The target is a DUF2442 domain-containing protein from Bacillota.

Target sequence: MQDYFPVVVQVIPLDNYHVQVFFDNGKIVEYDASSLLQGEVFKPLQDIQVFKDTCTVLNDTLAWDISGDRSLSECIDLDPFMLYELESINHLIA

Starting minibinder sequence: PYVRVFKIGGRDYVYEIYFDKKGNIIDMKFYELLPDGSLIPASIDNPDVKEYLYLFKKRYLDR

The two are predicted to dock like this:
Amino acid sequence: MQDYFPVVVQVIPLDNYHVQVFFDNGKIVEYDASSLLQGEVFKPLQDIQVFKDTCTVLNDTLAWDISGDRSLSECIDLDPFMLYELESINHLIA
Amino acid sequence: PYVRVFKIGGRDYVYEIYFDKKGNIIDMKFYELLPDGSLIPASIDNPDVKEYLYLFKKRYLDR
Repeated sequence: MQDYFPVVVQVIPLDNYHVQVFFDNGKIVEYDASSLLQGEVFKPLQDIQVFKDTCTVLNDTLAWDISGDRSLSECIDLDPFMLYELESINHLIA
Repeated sequence: PYVRVFKIGGRDYVYEIYFDKKGNIIDMKFYELLPDGSLIPASIDNPDVKEYLYLFKKRYLDR
């Protein structure tokens, strides 16, 4: 009964509010966060420098550590399954 | 607050969790995330959403 649970091991934020997401099984996807950032709770990330500086891996997934102390109290993260469902970009990366 | 974004049945949701200084949960808010980025209050009527939130709490909150 071993179901695969996606685990993110690396994230690379890009200047166009996309994030390249690397899973522990080698799958790589590119997540477009631009529409997400329109919401009030995501407002700090509209600044591209904040978006890039706070982007990290927390809870084994793509996250933004708003507080800077890697605590849950000021963290935004994405369910790893919604990221894993994206089309792989592995063939586009040398 | 702690903010978790997830997708169930083609719909996006946002779960906000507020903590006190001791780390206890003091409030939880649940929204649907619309394609334009706006949030509207949502209810937990969908069994798949209920299951997701139960497993999420168990995995990340209740240790």

All structures and binding outcomes here are computed, and none has been measured.

## Trial 1: P1M + Y2W

The starting design is the first parent sequence, and P1M + Y2W changes its N-terminus. Binder P1 only grazes target residues L72 to C75. Y2, on the binder's first strand, rests against target L72, C75 and D77 and hydrogen bonds to D77.

Computed binding is about the same, so the parent sequence stays. M1 makes backbone hydrogen bonds with target S73 and C75. W2 keeps the tyrosine's contacts, adds a backbone bond to target L72 and reaches target N59, which binder Y60 no longer touches. These extra contacts bring no clear benefit.

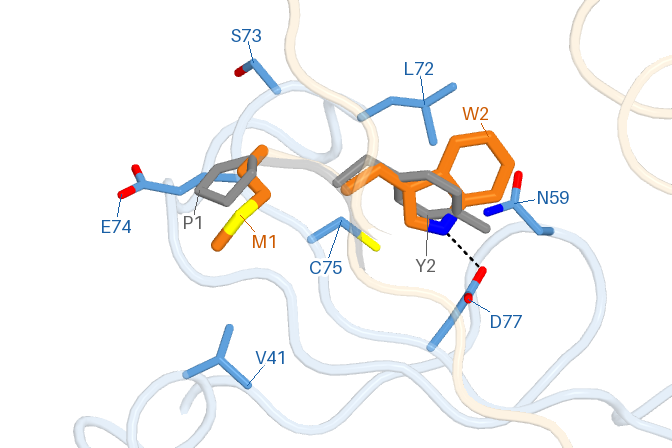
P1M + Y2W near target L72, S73, C75 and D77, with old side chains in gray, new ones in orange and target residues in blue. In every panel, a dashed line is a polar contact in that particular model; some don't hold up in repeat predictions, and the text doesn't count them.

## Trial 2: K7V

K7V puts a short, branched side chain farther along the first strand, where the lysine lies against target M82.

The calculation has no real preference, and K7 is retained. V7 also touches target M82, which suggests that this contact relies on the hydrocarbon part of the lysine and can do without its charge.

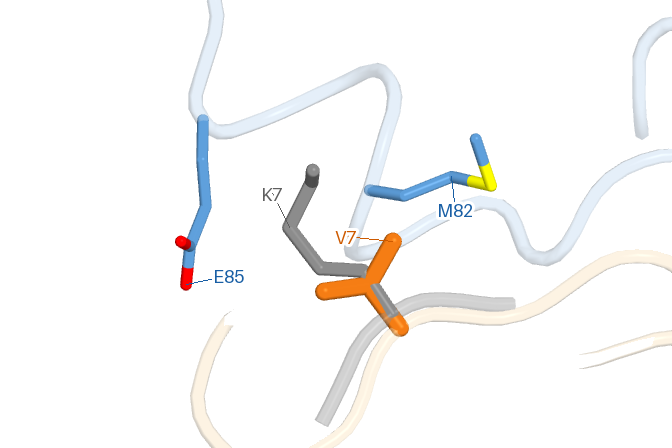
K7V beside target M82 and E85.

## Trial 3: F6R

Binder F6, also on the first strand, leans on target D79. F6R sets a positive charge next to that acid.

Computed binding goes down, and the mutation is dropped. R6 forms a salt bridge with target D79, but binder R4 loses its own bridge to D79 and its contact with target L78. Binder Y2 also shifts from target L72 to S73. The two arginines may be competing for one carboxylate, so that the new bridge comes at the expense of an existing one.

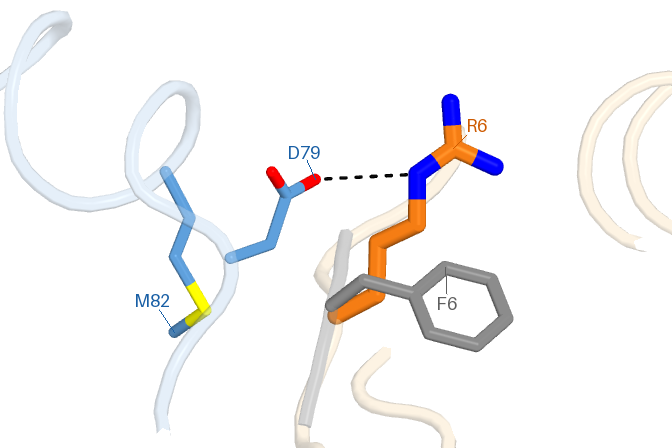
F6R with target D79 and M82.

## Trial 4: Y60I

Y60I replaces a tyrosine on the binder's helix that touches target N59.

The result is a near tie in the calculation, leaving the parent sequence as it is. I60 has no lasting contact with the target, so the tyrosine's contact probably contributes little in this background.

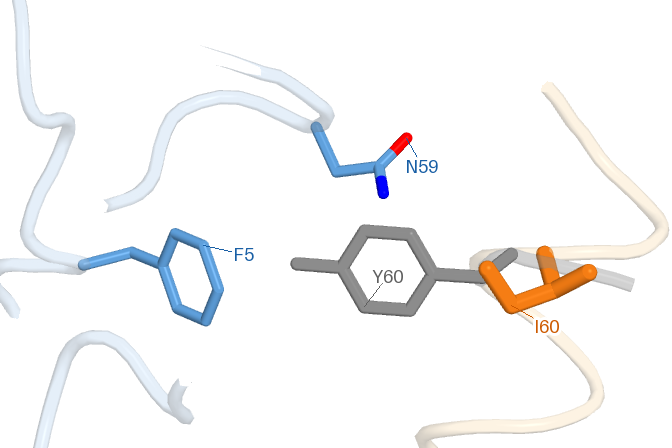
Y60I with target F5 and N59.

## Trial 5: V14L + L33R

V14L + L33R alters the binder's second and third strands. V14 sits against target F42, while L33 only brushes target L36 and F42.

Computed binding hardly moves, and neither mutation is kept. L14 touches target V41 as well as F42. R33 lies along target L36 and F42 and hydrogen bonds to the target backbone at S35, L36 and Q38. Target V41 also gains binder V3 as a neighbor and loses binder L39. The new hydrogen bonds may do little more than replace bonds to water.

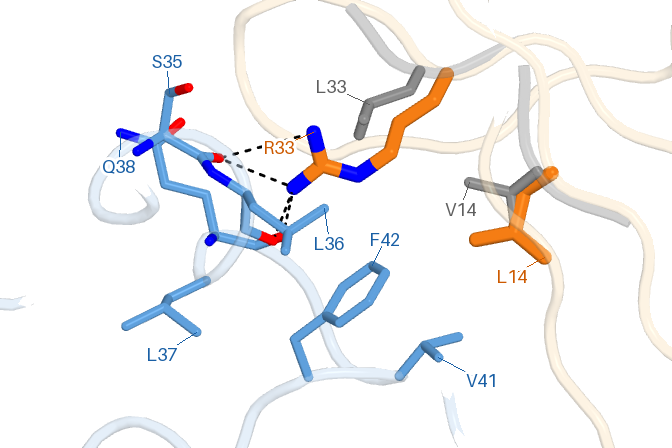
V14L + L33R among target S35, L36, Q38, V41 and F42.

## Trial 6: Y2R + L61K

Y2R + L61K introduces two positive charges. Binder Y2 contacts target L72 and C75 and hydrogen bonds to D77, while L61, on the helix, is only just within reach of target L72.

The pair is favored by the calculation and becomes the parent sequence. R2 forms a salt bridge with target D77, touches N59 and S73, and makes a backbone hydrogen bond with S73. K61 has no stable target contact. Elsewhere, binder F19 moves from target L72 to S73, binder R59 moves from target F5 to F81, binder Y60 meets target F5, and binder R4 leaves target L78. Pairing arginine with the acid is a plausible source of the gain, though this trial alone cannot separate the two mutations.

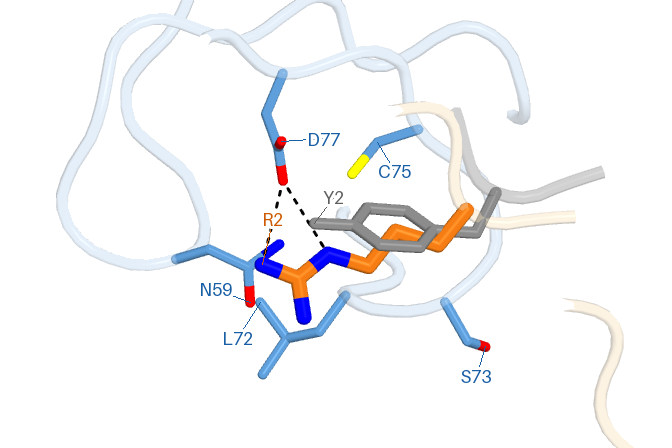
Y2R with target N59, L72, S73, C75 and D77.

## Trial 7: K7L

In the new parent sequence, binder K7 still lies against target M82. K7L offers that methionine a fully nonpolar partner.

The calculation disfavors it, so lysine stays. L7 keeps the M82 contact, but binder V3 loses target I76, binder V5 loses target L36, and binder R4 loses its salt bridge to target D79. New contacts from R4 to target L78 and from binder Y60 to target D79 evidently do not compensate. Since valine is tolerated here in the starting design, leucine's shape, perhaps unsettling the strand, is a likelier cause than the lost charge.

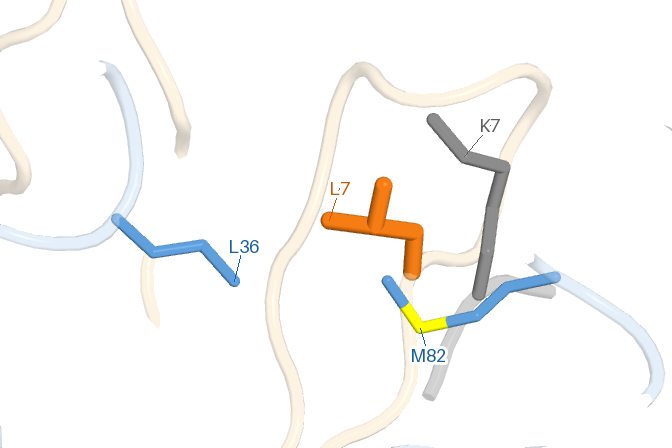
K7L near target L36 and M82.

## Trial 8: R59M + Y60F

R59M + Y60F removes polar groups from two neighbors on the binder's helix. R59 touches target F81, and Y60 touches target F5.

Computed binding goes down, and both mutations are discarded. M59 settles against target F5 instead of F81, and F60 has no persistent partner on the target. The helix seems to cover these aromatic residues less well, but either mutation could be responsible.

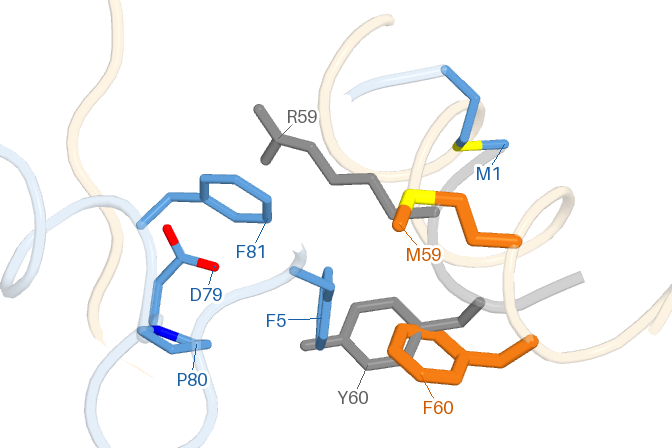
R59M + Y60F with target F5, D79, P80 and F81.

## Trial 9: R2Y + G10D

R2Y + G10D restores the binder's original tyrosine and places an acid in a loop. R2 bridges to target D77 and touches N59 and S73, whereas G10 makes no regular target contact.

This variant is disfavored by the calculation and set aside. Y2 keeps the backbone bond to target S73 and touches C75, but offers D77 a hydrogen bond in place of the salt bridge. The binder's helix also loses its contacts with target F5 and F81. This fits a preference for arginine at position 2, although D10 could also hurt by restricting the loop or bringing negative charge toward an acidic target.

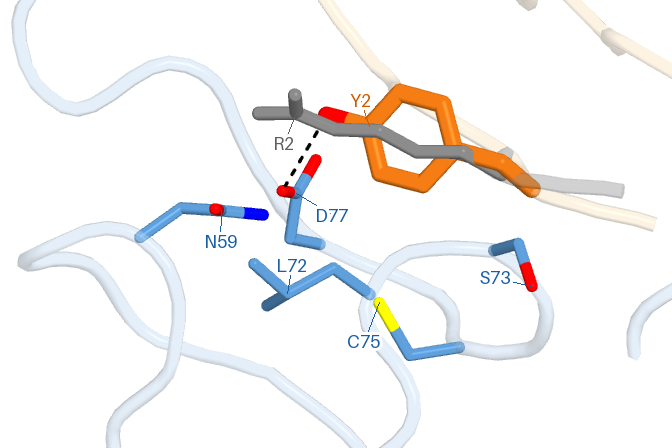
R2Y beside target N59, S73, C75 and D77.

## Trial 10: V5R + K7V

V5R + K7V changes two first-strand residues. Binder V5 nestles among target L36, F42, L78 and M82, with backbone hydrogen bonds to D77 and D79. Binder K7 touches target M82.

With this pair, computed binding goes down, and the parent sequence stands. R5 keeps the backbone bonds and hydrogen bonds to target Y31, but loses F42. V7 still touches target M82. Salt bridges disappear between binder R2 and target D77 and between binder R4 and target D79. K7V alone is neutral in the starting design, so suspicion falls on V5R, which pushes a long, charged side chain into a hydrophobic patch.

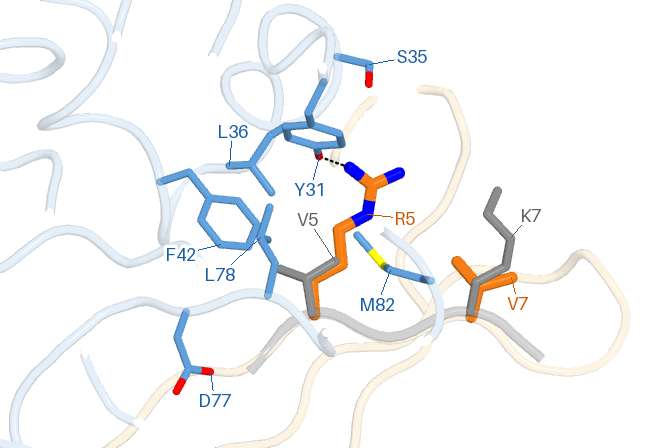
V5R + K7V among target Y31, L36, F42, L78 and M82.

## Trial 11: Y15M

Y15M exchanges an aromatic ring for a flexible side chain on the binder's second strand. Y15 has no sustained contact with the target.

Computed binding goes up, and Y15M joins the parent sequence. M15 does not engage the target either. Binder R4 now rests on target L78 instead of D77 while keeping its salt bridges, binder R59 adds target F5, and binder G37 loses a backbone bond to target G39. These shifts do not clearly explain the gain, which may arise within the binder's own fold.

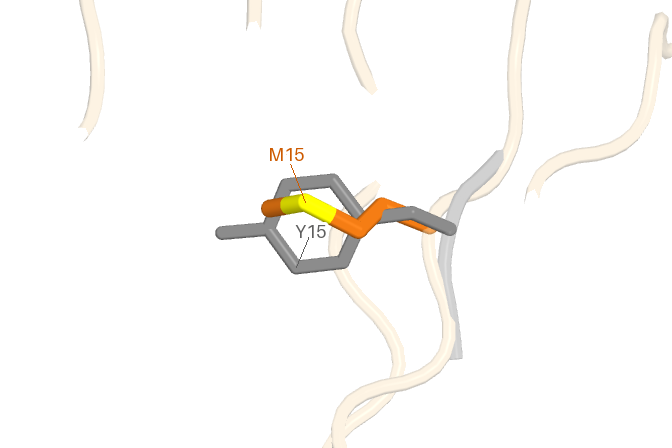
Y15M on the binder's second strand, with no target residue close enough to draw.

## Trial 12: F19M + Y60F

F19M + Y60F changes a second-strand residue that touches target S73 and a helix residue that touches target F5.

The calculation rates the pair about level with the parent sequence, which is kept. M19 still meets target S73, and F60 contacts target F5, P80 and F81. Neither the ring at position 19 nor the hydroxyl at 60 looks essential here. That hints at R59M as the problem in trial 8, though the backgrounds differ.

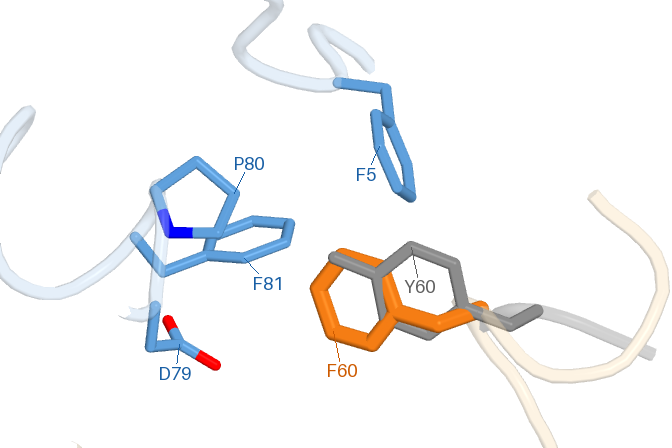
Y60F with target F5, P80 and F81.

## Trial 13: R4H

R4H shortens a first-strand residue that forms salt bridges with target D77 and D79 and lies against L78.

Computed binding is essentially unchanged, and R4 stays. H4 hydrogen bonds to target D77 and touches D79, while binder R2 adds a close contact with D77. Histidine is mostly uncharged at neutral pH, so a polar partner for these acids may be enough here, at least while R2 supplies a charge nearby.

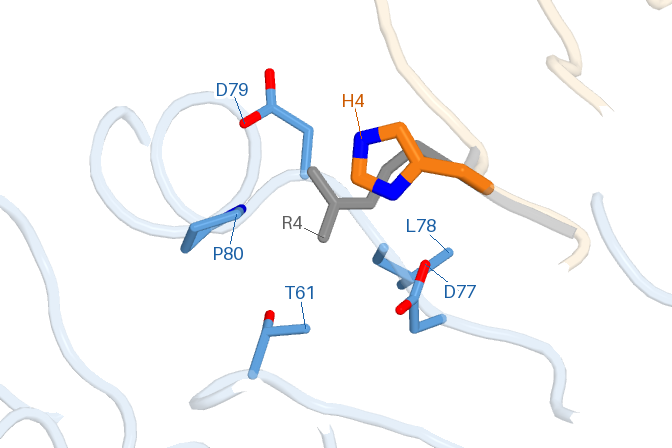
R4H alongside target D77, L78 and D79.

## Trial 14: G37H

G37H adds a side chain on the binder's fourth strand, where the glycine only skims target Q38, G39 and E40.

The mutation is neither favored nor disfavored by the calculation, and it is not carried forward. H37 touches target S35 and Q38, hydrogen bonding to Q38 and to the backbone of S35. As in trial 5, the cost of taking polar groups out of water may cancel the benefit.

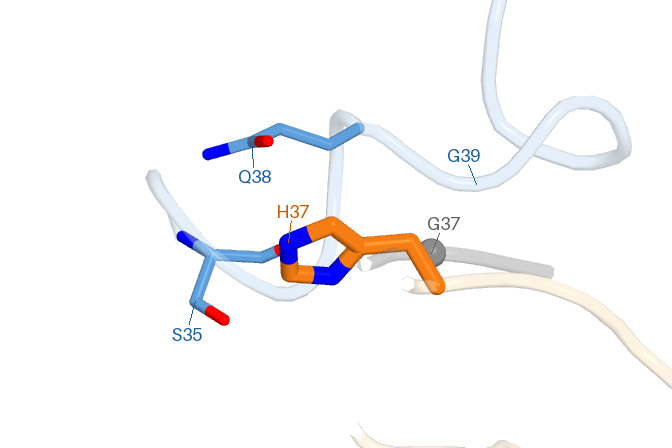
G37H near target S35, Q38 and G39.

## Trial 15: R2S + I8R

R2S + I8R removes one arginine from the first strand and adds another. Binder R2 bridges to target D77 and touches N59 and S73, while I8 has no consistent target partner.

The calculation disfavors the exchange, and the parent sequence is retained. S2 holds on to target S73 but loses D77 and N59, and R8 finds no lasting contact. Binder R4 also loses target L78 and its bridge to D79, and binder Y60 leaves target F5. Net charge is unchanged, so the placement of the arginine probably matters, although I8R may carry its own cost.

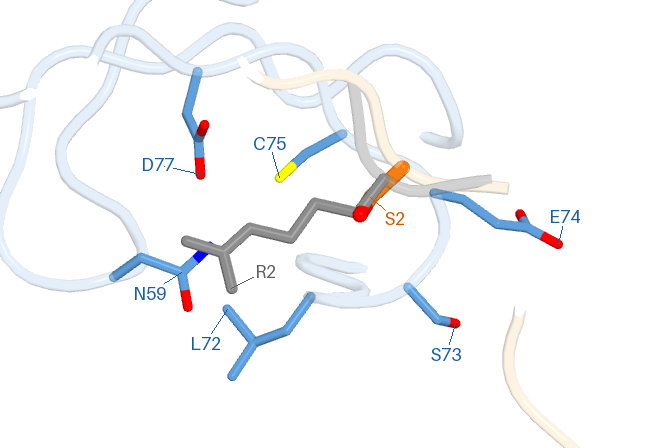
R2S with target N59, S73 and D77.

## Trial 16: K7R + G37S

K7R + G37S keeps a positive charge at the binder position next to target M82, and adds a small polar side chain where G37 grazes target Q38 to E40.

Computed binding stays roughly where it is, and neither mutation is adopted. R7 touches target M82 as lysine does. S37 contacts target Q38 and hydrogen bonds to the backbone of target S35. Once more, an added bond to this part of the target seems to count for little.

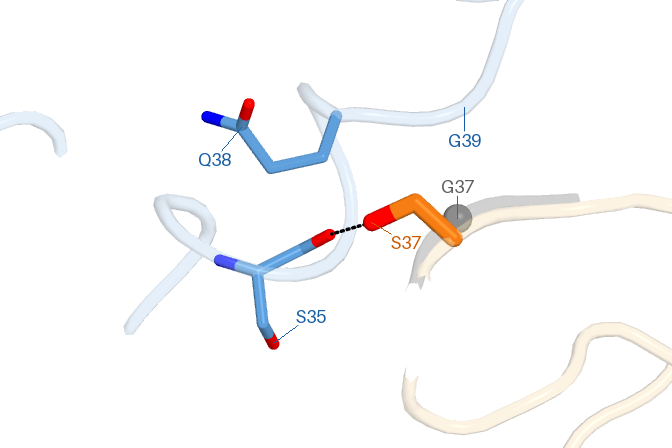
G37S beside target S35, Q38 and G39.

## Trial 17: K61L

K61L returns a residue on the binder's helix to its starting identity. K61 makes no stable contact with the target.

Computed binding goes up, and the mutation is kept. L61 has no stable target contact either, and the rest of the interface is unchanged, so contacts do not explain the result. Leucine may seat the helix better against the binder's own sheet. The outcome also suggests that Y2R supplies the gain in trial 6, possibly in spite of L61K.

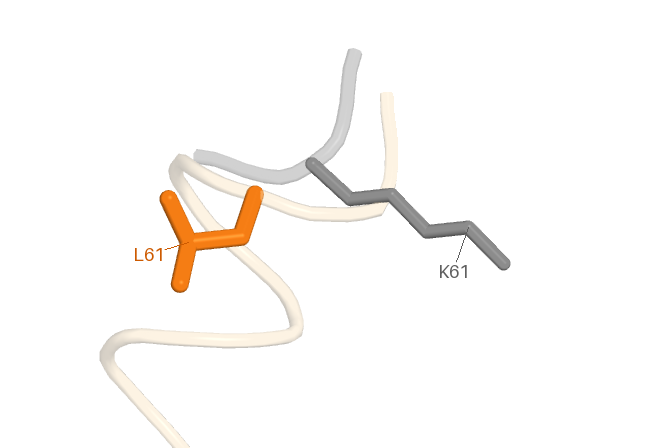
K61L on the binder's helix, with no target residue near enough to show.

## What the predictions favor

The best design in the series is: PRVRVFKIGGRDYVMEIYFDKKGNIIDMKFYELLPDGSLIPASIDNPDVKEYLYLFKKRYLDR

It differs from the start by Y2R + Y15M. The calculation favors it over the start by a large margin and predicts its interface with confidence.

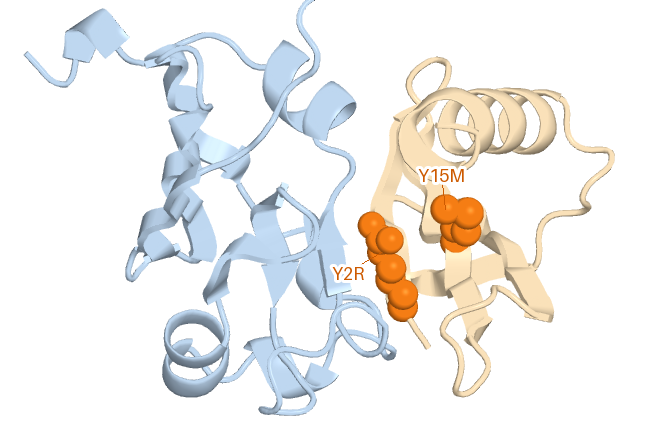
The whole final complex, with the target in pale blue, the binder in pale orange and the side chains from Y2R + Y15M as orange spheres.

The predictions favor a binder whose first strand pairs with the target backbone at C75, D77 and D79. Binder V3 and V5 make those hydrogen bonds and supply compact hydrophobic side chains, V3 against target I76 and V5 against target L36, F42 and L78. Arginine is the preferred residue tried at binder position 2, where it reaches target D77. Position 4 accepts arginine or histidine beside the target's acids, and position 7 accepts lysine, arginine or valine against target M82.

Around that strand, binder F6 and Y52 meet target D79, binder V14 and L39 cover target F42 and V41, and binder R59 and Y60 lie against the patch formed by target F5 and F81. Methionine at binder position 15 and leucine at 61 are favored without steady target contact, so residues outside the interface deserve attention too.

The calculation argues against arginine at binder position 6 and leucine at 7. With less certainty, because the mutations come in pairs, it also argues against arginine at 5 and against replacing R2 or R59. Extra hydrogen bonds around target S35 and Q38 bring no predicted advantage, while most disfavored variants lose a salt bridge to target D77 or D79.